A mostly helical surface that mixes oily side chains with acidic ones asks two things of a binder: it must cover the nonpolar parts while leaving the carboxylates with polar partners or access to water. The site here was such a surface, on a cysteine desulfurase (possibly a single domain of it) from an unclassified Ligilactobacillus, and the binder was a nanobody. All structures and binding outcomes were computational estimates, and none was measured.

Target sequence: MAYEKQAQLKGDSRRFGLATTIKKYTLRDTGFIPTKAGRFQLDRKLNPDEADNRSVRLKITVNQDLTGFKMAVVTANEMQAVNIFKQPDKYATELEQLNFTLQELIDRGALAEC

Starting nanobody: EVQLQASGGGLVQAGGSLRLSCAASGSIKYIFYMAWYRQSPGKERELVAKSFTSVTILADSVKGRFTISNDAAKNTVDLQMNSLKPEDTAVYYCNAVVRRAGAPPGSTDEVWGQGTQVTVSS

A model of the two together, with the target as the first chain:
């Protein structure tokens, strides 16, 4: 999939971009792990009370030069995107954790809401 | 130093309507969500409705009868209660999860209002 300047999670009305002030230390300090290809990946379980093999996950990958990214909420095996906004009763915990995480990334200068 | 003020409770006949309002005030940087809970005597407190910015949750027992709405500019959340039943009788509590002004990134605080009595007579 192509890296883009803006991204939107499946079912979310909000759009996000990389913050213009983003630096590699910002990504390191907010929990991104560098990959062998030089990208930066955040992978976070969205339900701390759910088993690892069942919890949906937030995945964000930022390209090497910090000009584009991808983001998705995916199944635990990462094979399918999940629309947690369509079933908010079922995914109440995941919505809370998603929003706490996105706001932390905005506050720390990794993302911006568009 | 964050406070929640609830209003709008009272006595109403079955089939009637009430609107509860809750306003958050104090040193608030962000409100992550606001919610309404209720507690009947001898029962545990239960979620009635929760409002994120663009997504809401309603308990099954109130779907189709209650709606929740927020006004981010005023830091308020309202619960419109229609087709009220005697089993809706309870103390209704406003709840919010916030980041206080000056708090470190990643921190959250849960805040509760004092509660307002709703009594539905048959």
């Amino acid at each position: 999939m192509a890296y883009e300047k803006q991204a939107q999670l499946k079912g979310d009305s909000r759009r996000f971009g990389l913050a213009t002030t983003i630096k590699k230390y910002t990504l390191r300090d907010t929990g991104f792990i560098p990959t062998k290809a030089g990208r930066f990946q955040l992978d976070r379980k969205l339900n701390p009370d759910e088993a690892d093999n069942r919890s949906v996950r937030l995945k964000i990958t930022v390209n090497q030069d910090l000009t584009g990214f991808k983001m998705a909420v995916v199944t635990a095996n990462e094979m399918q995107a999940v629309n947690i906004f369509k079933q908010p009763d079922k995914y109440a915990t995941e919505l809370e954790q998603l929003n706490f995480t996105l706001q932390e990334l905005i506050d720390r200068g990794a993302l911006a809401e568009c | 130093e964050v406070q929640l003020q609830a209003s709008g409770g009272g006595l109403v006949q079955a089939g009637g309507s009430l609107r509860l309002s809750c306003a958050a005030s104090g040193s608030i940087k962000y409100i992550f969500y606001m919610a309404w809970y209720r507690q009947s005597p001898g029962k545990e407190r239960e979620l009635v409705a929760k409002s994120f910015t663009s997504v809401t949750i309603l308990a099954d027992s109130v779907k189709g009868r209650f709606t929740i709405s927020n006004d981010a500019a005023k830091n308020t959340v309202d619960l419109q209660m229609n087709s009220l039943k005697p089993e809706d009788t309870a103390v209704y509590y406003c709840n919010a999860v916030v980041r206080r002004a000056g708090a470190p990134p990643g921190s959250t605080d849960e805040v509760w209002g004092q509660g307002t009595q709703v009594t539905v007579s048959s």

Residues were numbered sequentially along each chain, without an antibody numbering scheme. In the starting model, the nanobody covered the target's helical stretch from A92 to R108 and the neighboring loop residues P88 and D89. Mutated positions always belong to the binder.

The first round changed Y to L at position 30 in CDR1 and I to L at position 57 in CDR2. Y30 had rested on the target's Q103 and D107, hydrogen bonding to the latter, and I57 had touched P88, D89 and A92. Per the model, the pair probably impaired recognition of the target. L30 lost D107 and L57 lost A92, and either loss may have outweighed a new hydrogen bond from binder S54 to target D12.

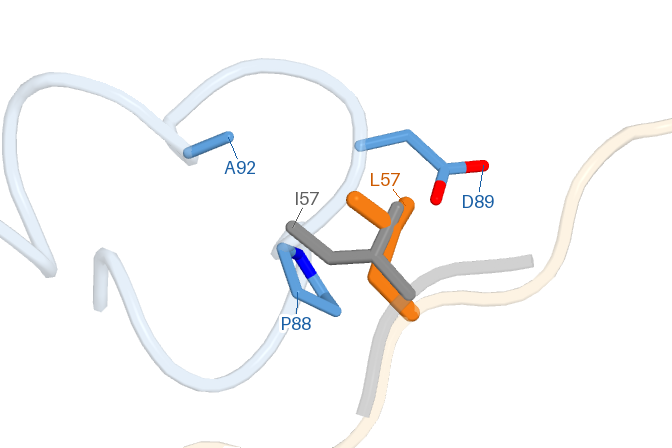
I to L at position 57, with the old side chain gray, the new one orange and target P88, D89 and A92 blue. In every panel, a dashed line is a polar contact in that particular model; the text counts only contacts that most of the models share.

The second round modified the binder through V to W at position 55, a CDR2 residue that lay against the target's P88. Predicted affinity fell sharply. The variant could not be placed reliably, perhaps because an indole was too large for the space valine had filled.

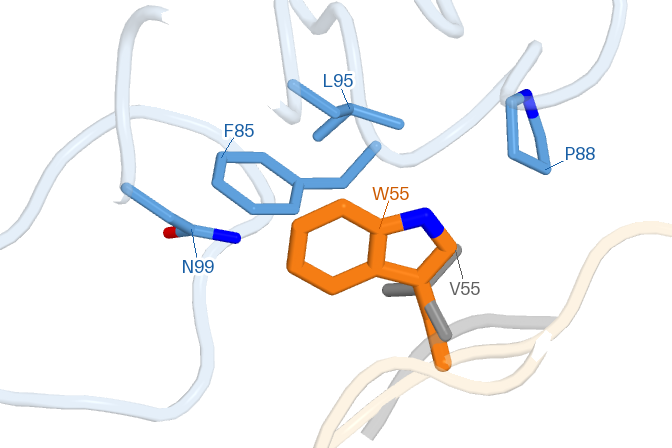
V to W at position 55, laid onto the earlier pose, near target F85, P88, L95 and N99.

The third round combined F to L at position 32 in CDR1 with V to A at position 97 in CDR3. Both original residues touched the target's F100, and F32 also met Q103. Predicted binding trailed that of the running best by a wide margin, and no dependable pose emerged. Shrinking both side chains plausibly left F100 poorly covered.

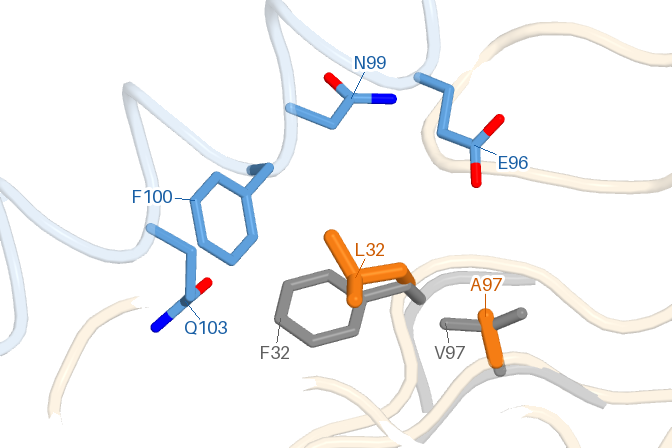
F to L at position 32 and V to A at position 97, with target E96, N99, F100 and Q103.

The fourth round made I to D at position 57, against the target's P88, D89 and A92, and P to F at position 105, where CDR3 leaned on R108. According to the model, recognition probably suffered badly, and the binding geometry was unresolved. Aspartate may have repelled D89, or phenylalanine may have crowded the helix.

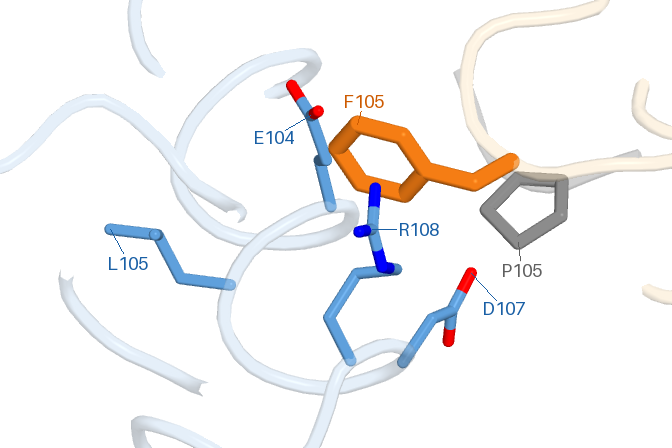
P to F at position 105, laid onto the earlier pose, near target E104, L105, D107 and R108.

In the fifth round the mutations were K to L at position 50 and L to I at position 58, both in CDR2. K50 had formed a salt bridge with the target's E96, while L58 only grazed D89. Computed affinity dropped steeply, with no trustworthy pose. Leucine could not supply a countercharge to E96, a plausible cause, though neither mutation was tested alone.

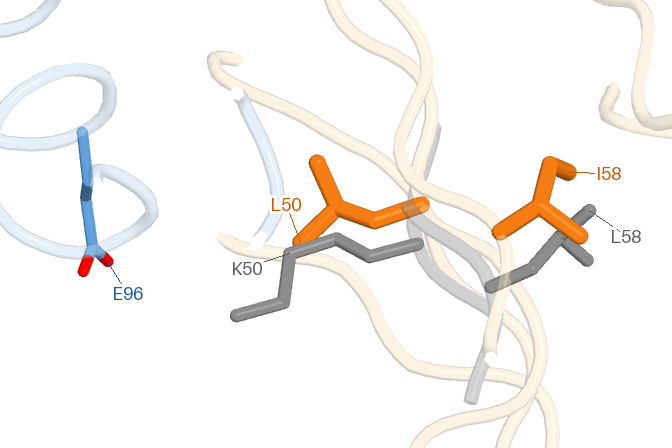
K to L at position 50 and L to I at position 58, with target E96.

The sixth round tried Y to H at position 30, replacing the tyrosine that touched the target's Q103 and hydrogen bonded to D107. Modelled binding resembled that of the running best, which remained the starting design. H30 lost D107 but lay against Q103 and hydrogen bonded to it, apparently a fair trade.

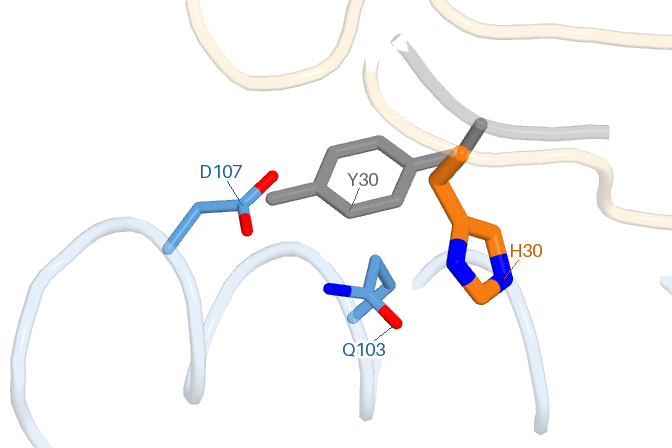
Y to H at position 30, with target Q103 and D107.

The seventh round paired Y to H at position 30, by the target's Q103 and D107, with F to M at position 52, where CDR2 pressed on L95 and E96. Per the model, this probably enhanced recognition, and the variant became the running best. M52 kept the same partners, H30 touched Q103 without a hydrogen bond, and I57 lost contact with target D89. Since H30 alone had been neutral, methionine was the likely source of the gain, perhaps because a flexible chain fitted the helix better than a rigid ring.

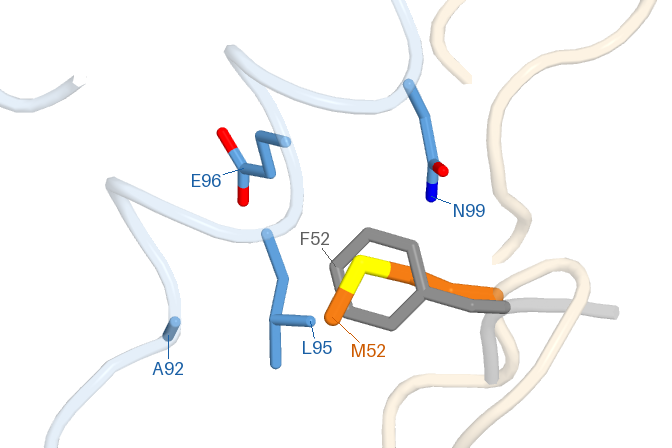
F to M at position 52, with target A92, L95, E96 and N99.

The eighth round altered CDR1 through K to H at position 29, which had only brushed the target's D107. Predicted affinity rose, and the mutation was kept. H29 still made only glancing contact, although binder P105 now reached D107 too. These contacts did not clearly explain the gain.

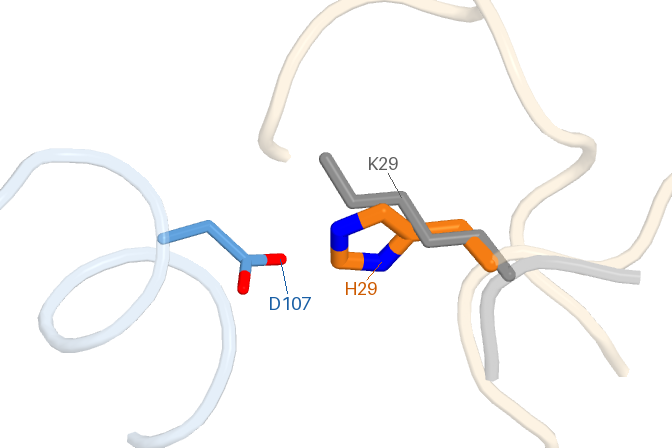
K to H at position 29, with target D107.

The ninth round introduced F to Q at position 32 and G to F at position 106 in CDR3. By then F32 lay against the target's N99, F100 and Q103, while G106 skimmed E104. Expected binding fell far behind that of the running best, and the complex could not be modelled with confidence. Glutamine removed an aromatic partner for F100 and phenylalanine added bulk where there had been no side chain, so either could have been responsible.

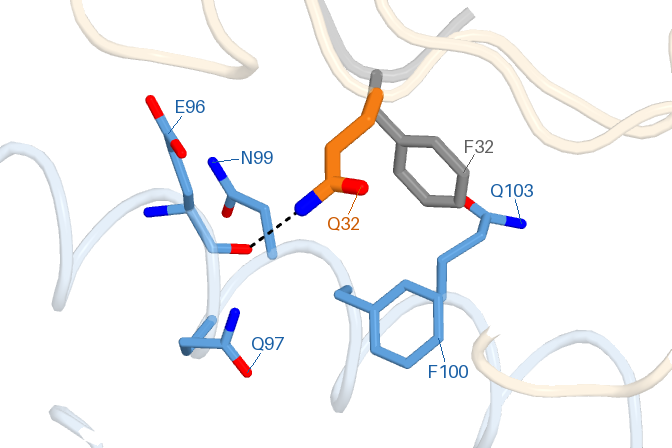
F to Q at position 32, with target E96, Q97, N99, F100 and Q103.

The tenth round changed T to G at position 53 in CDR2 and R to K at position 99 in CDR3. T53 had scarcely met the target's R14, and R99 had formed a salt bridge with D107. The model indicated that recognition probably improved, and both mutations were carried forward. K99 kept the salt bridge, G53 made no lasting contact, and H30 hydrogen bonded to Q103. Binder S54 left target F85, and binder D60 no longer sat close to the like-charged D89. A small shift that eased this repulsion may have helped, but neither mutation could be credited alone.

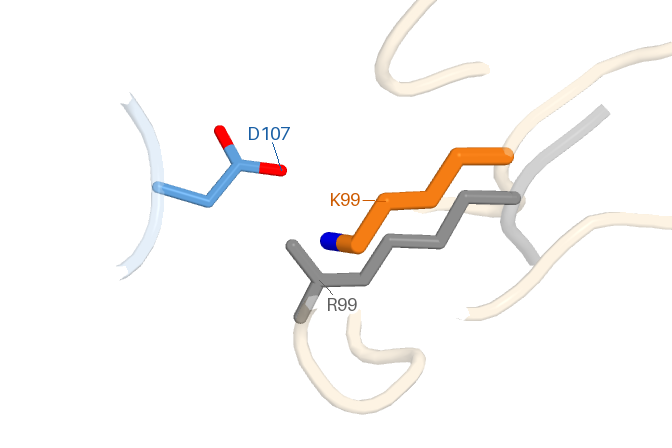
R to K at position 99, with target D107.

The eleventh round brought Y to K at position 33 in CDR1, which lay on the target's E96, and I to G at position 57, which covered P88 and A92. Computed affinity fell a long way, leaving no credible pose. Although lysine offered E96 a positive charge, it may have been unwelcome near the binder's own K50, and glycine removed the nonpolar cover at 57.

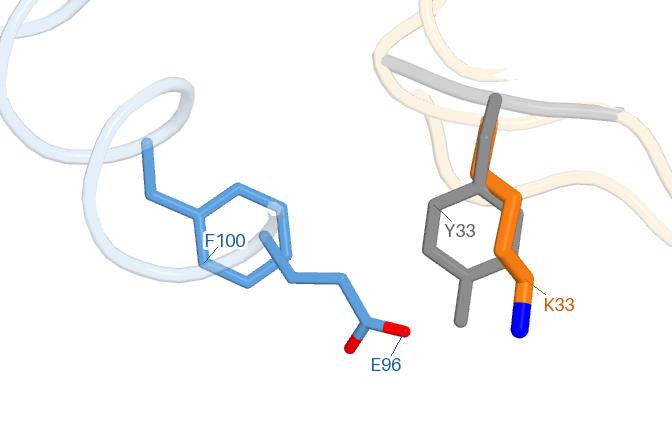
Y to K at position 33, laid onto the earlier pose, near target E96 and F100.

The twelfth round made M to K at position 52, against the target's L95 and E96, and V to L at position 97, against F100. Predicted binding lagged far behind that of the running best, and the placement was uncertain. A charge beside L95 may have been costly to bury, or the longer leucine may have crowded F100.

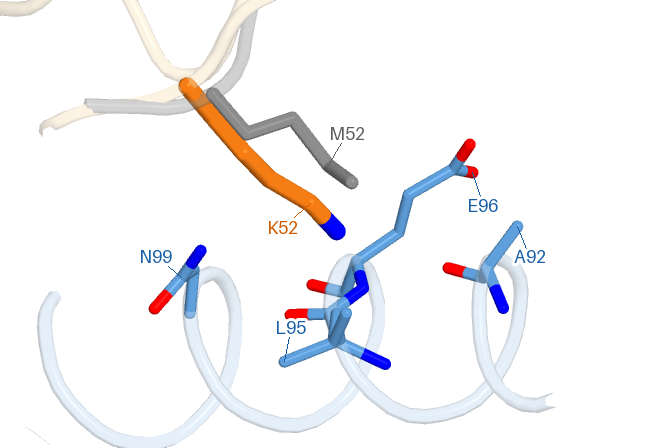
M to K at position 52, laid onto the earlier pose, near target A92, L95, E96 and N99.

The thirteenth round joined F to L at position 32 with P to G at position 105. F32 had touched the target's N99, F100 and Q103, and P105 had touched D107 and R108. Per the model, recognition was probably severely impaired, and no reliable complex was found. Both mutations removed packing surface, and glycine may also have loosened CDR3.

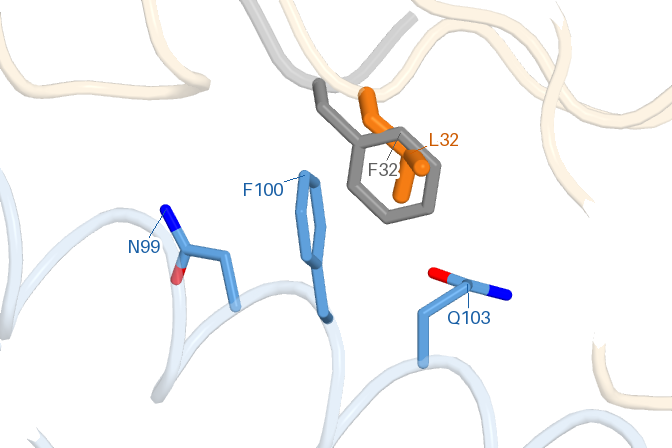
F to L at position 32, with target N99, F100 and Q103.

The fourteenth round modified the binder through F to Y at position 32, facing the target's N99, F100 and Q103, and L to I at position 58, at the fringe of D89. Predicted affinity fell. Y32 kept F100 and Q103 but lost N99, H30 lost its hydrogen bond to Q103, and I58 stayed peripheral. The added hydroxyl may have disturbed the fit of CDR1, though a part for I58 could not be excluded.

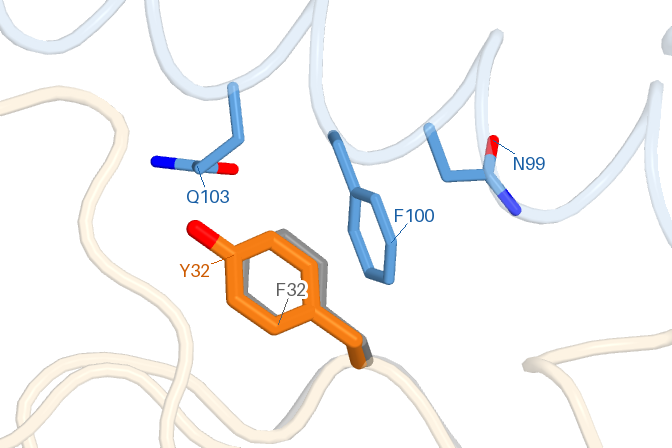
F to Y at position 32, with target N99, F100 and Q103.

The fifteenth round tested I to F at position 57, which sat on the target's P88 and A92. Modelled binding was far weaker than that of the running best, with no convincing pose. Phenylalanine is also hydrophobic, so the likely problem was shape. Together with the variants carrying leucine, aspartate or glycine here, this suggested a space closely suited to isoleucine.

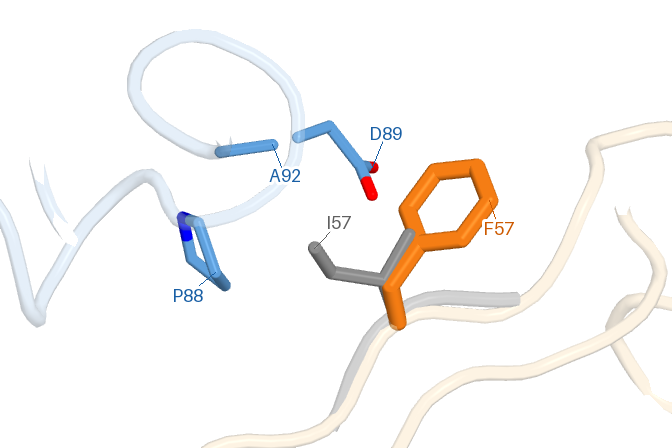
I to F at position 57, laid onto the earlier pose, near target P88, D89 and A92.

The sixteenth round made F to L at position 32 alone, replacing the ring against the target's N99, F100 and Q103. By the model's estimate, recognition was probably much impaired. L32 kept F100 and Q103 but lost N99. Binder P105 lost D107, V55 gained F85, and D60 again approached the target's D89. This mutation could thus have sufficed for the earlier losses that included it. With the glutamine and tyrosine variants, it suggested that the position favored an unsubstituted aromatic ring.

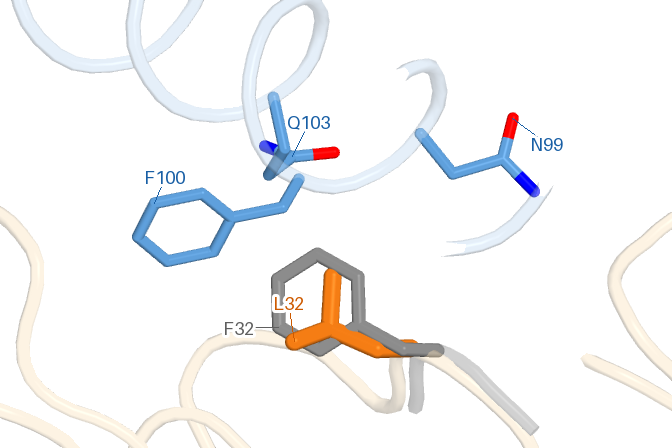
F to L at position 32, with target N99, F100 and Q103.

The best design overall came from the tenth round and carried H29, H30, M52, G53 and K99. It was predicted to bind far better than the start, with a confidently modelled interface in which H29 also touched and hydrogen bonded to the target's D107.

Final nanobody: EVQLQASGGGLVQAGGSLRLSCAASGSIHHIFYMAWYRQSPGKERELVAKSMGSVTILADSVKGRFTISNDAAKNTVDLQMNSLKPEDTAVYYCNAVVKRAGAPPGSTDEVWGQGTQVTVSS

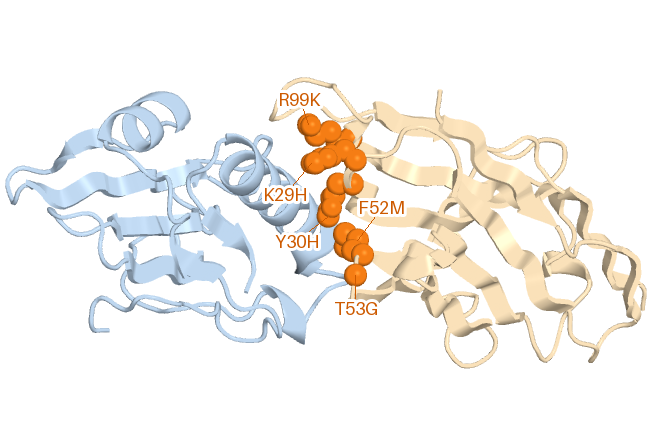
The final complex, with the target pale blue, the binder pale orange and the side chains that differ from the start as orange spheres.

Overall, the predictions favored closely fitted nonpolar side chains with polar partners around them. The target's F100 was best covered by binder F32, alongside V97 and T108. L95 suited a flexible methionine at 52, and P88 and A92 suited the compact, branched V55 and I57. The target's acids were met by binder lysines, D89 by K63, E96 by K50 and D107 by K99, while Y33 lay on E96, P105 on D107 and R108, and histidines at 29 and 30 hydrogen bonded to D107 and Q103. The clearest things to avoid were leucine at 32 and aromatic bulk at 55 or 57. On the weaker evidence of paired mutations, the predictions also disfavored removing the charge at 50, adding charge at 33, 52 or 57, resizing V97 and replacing P105.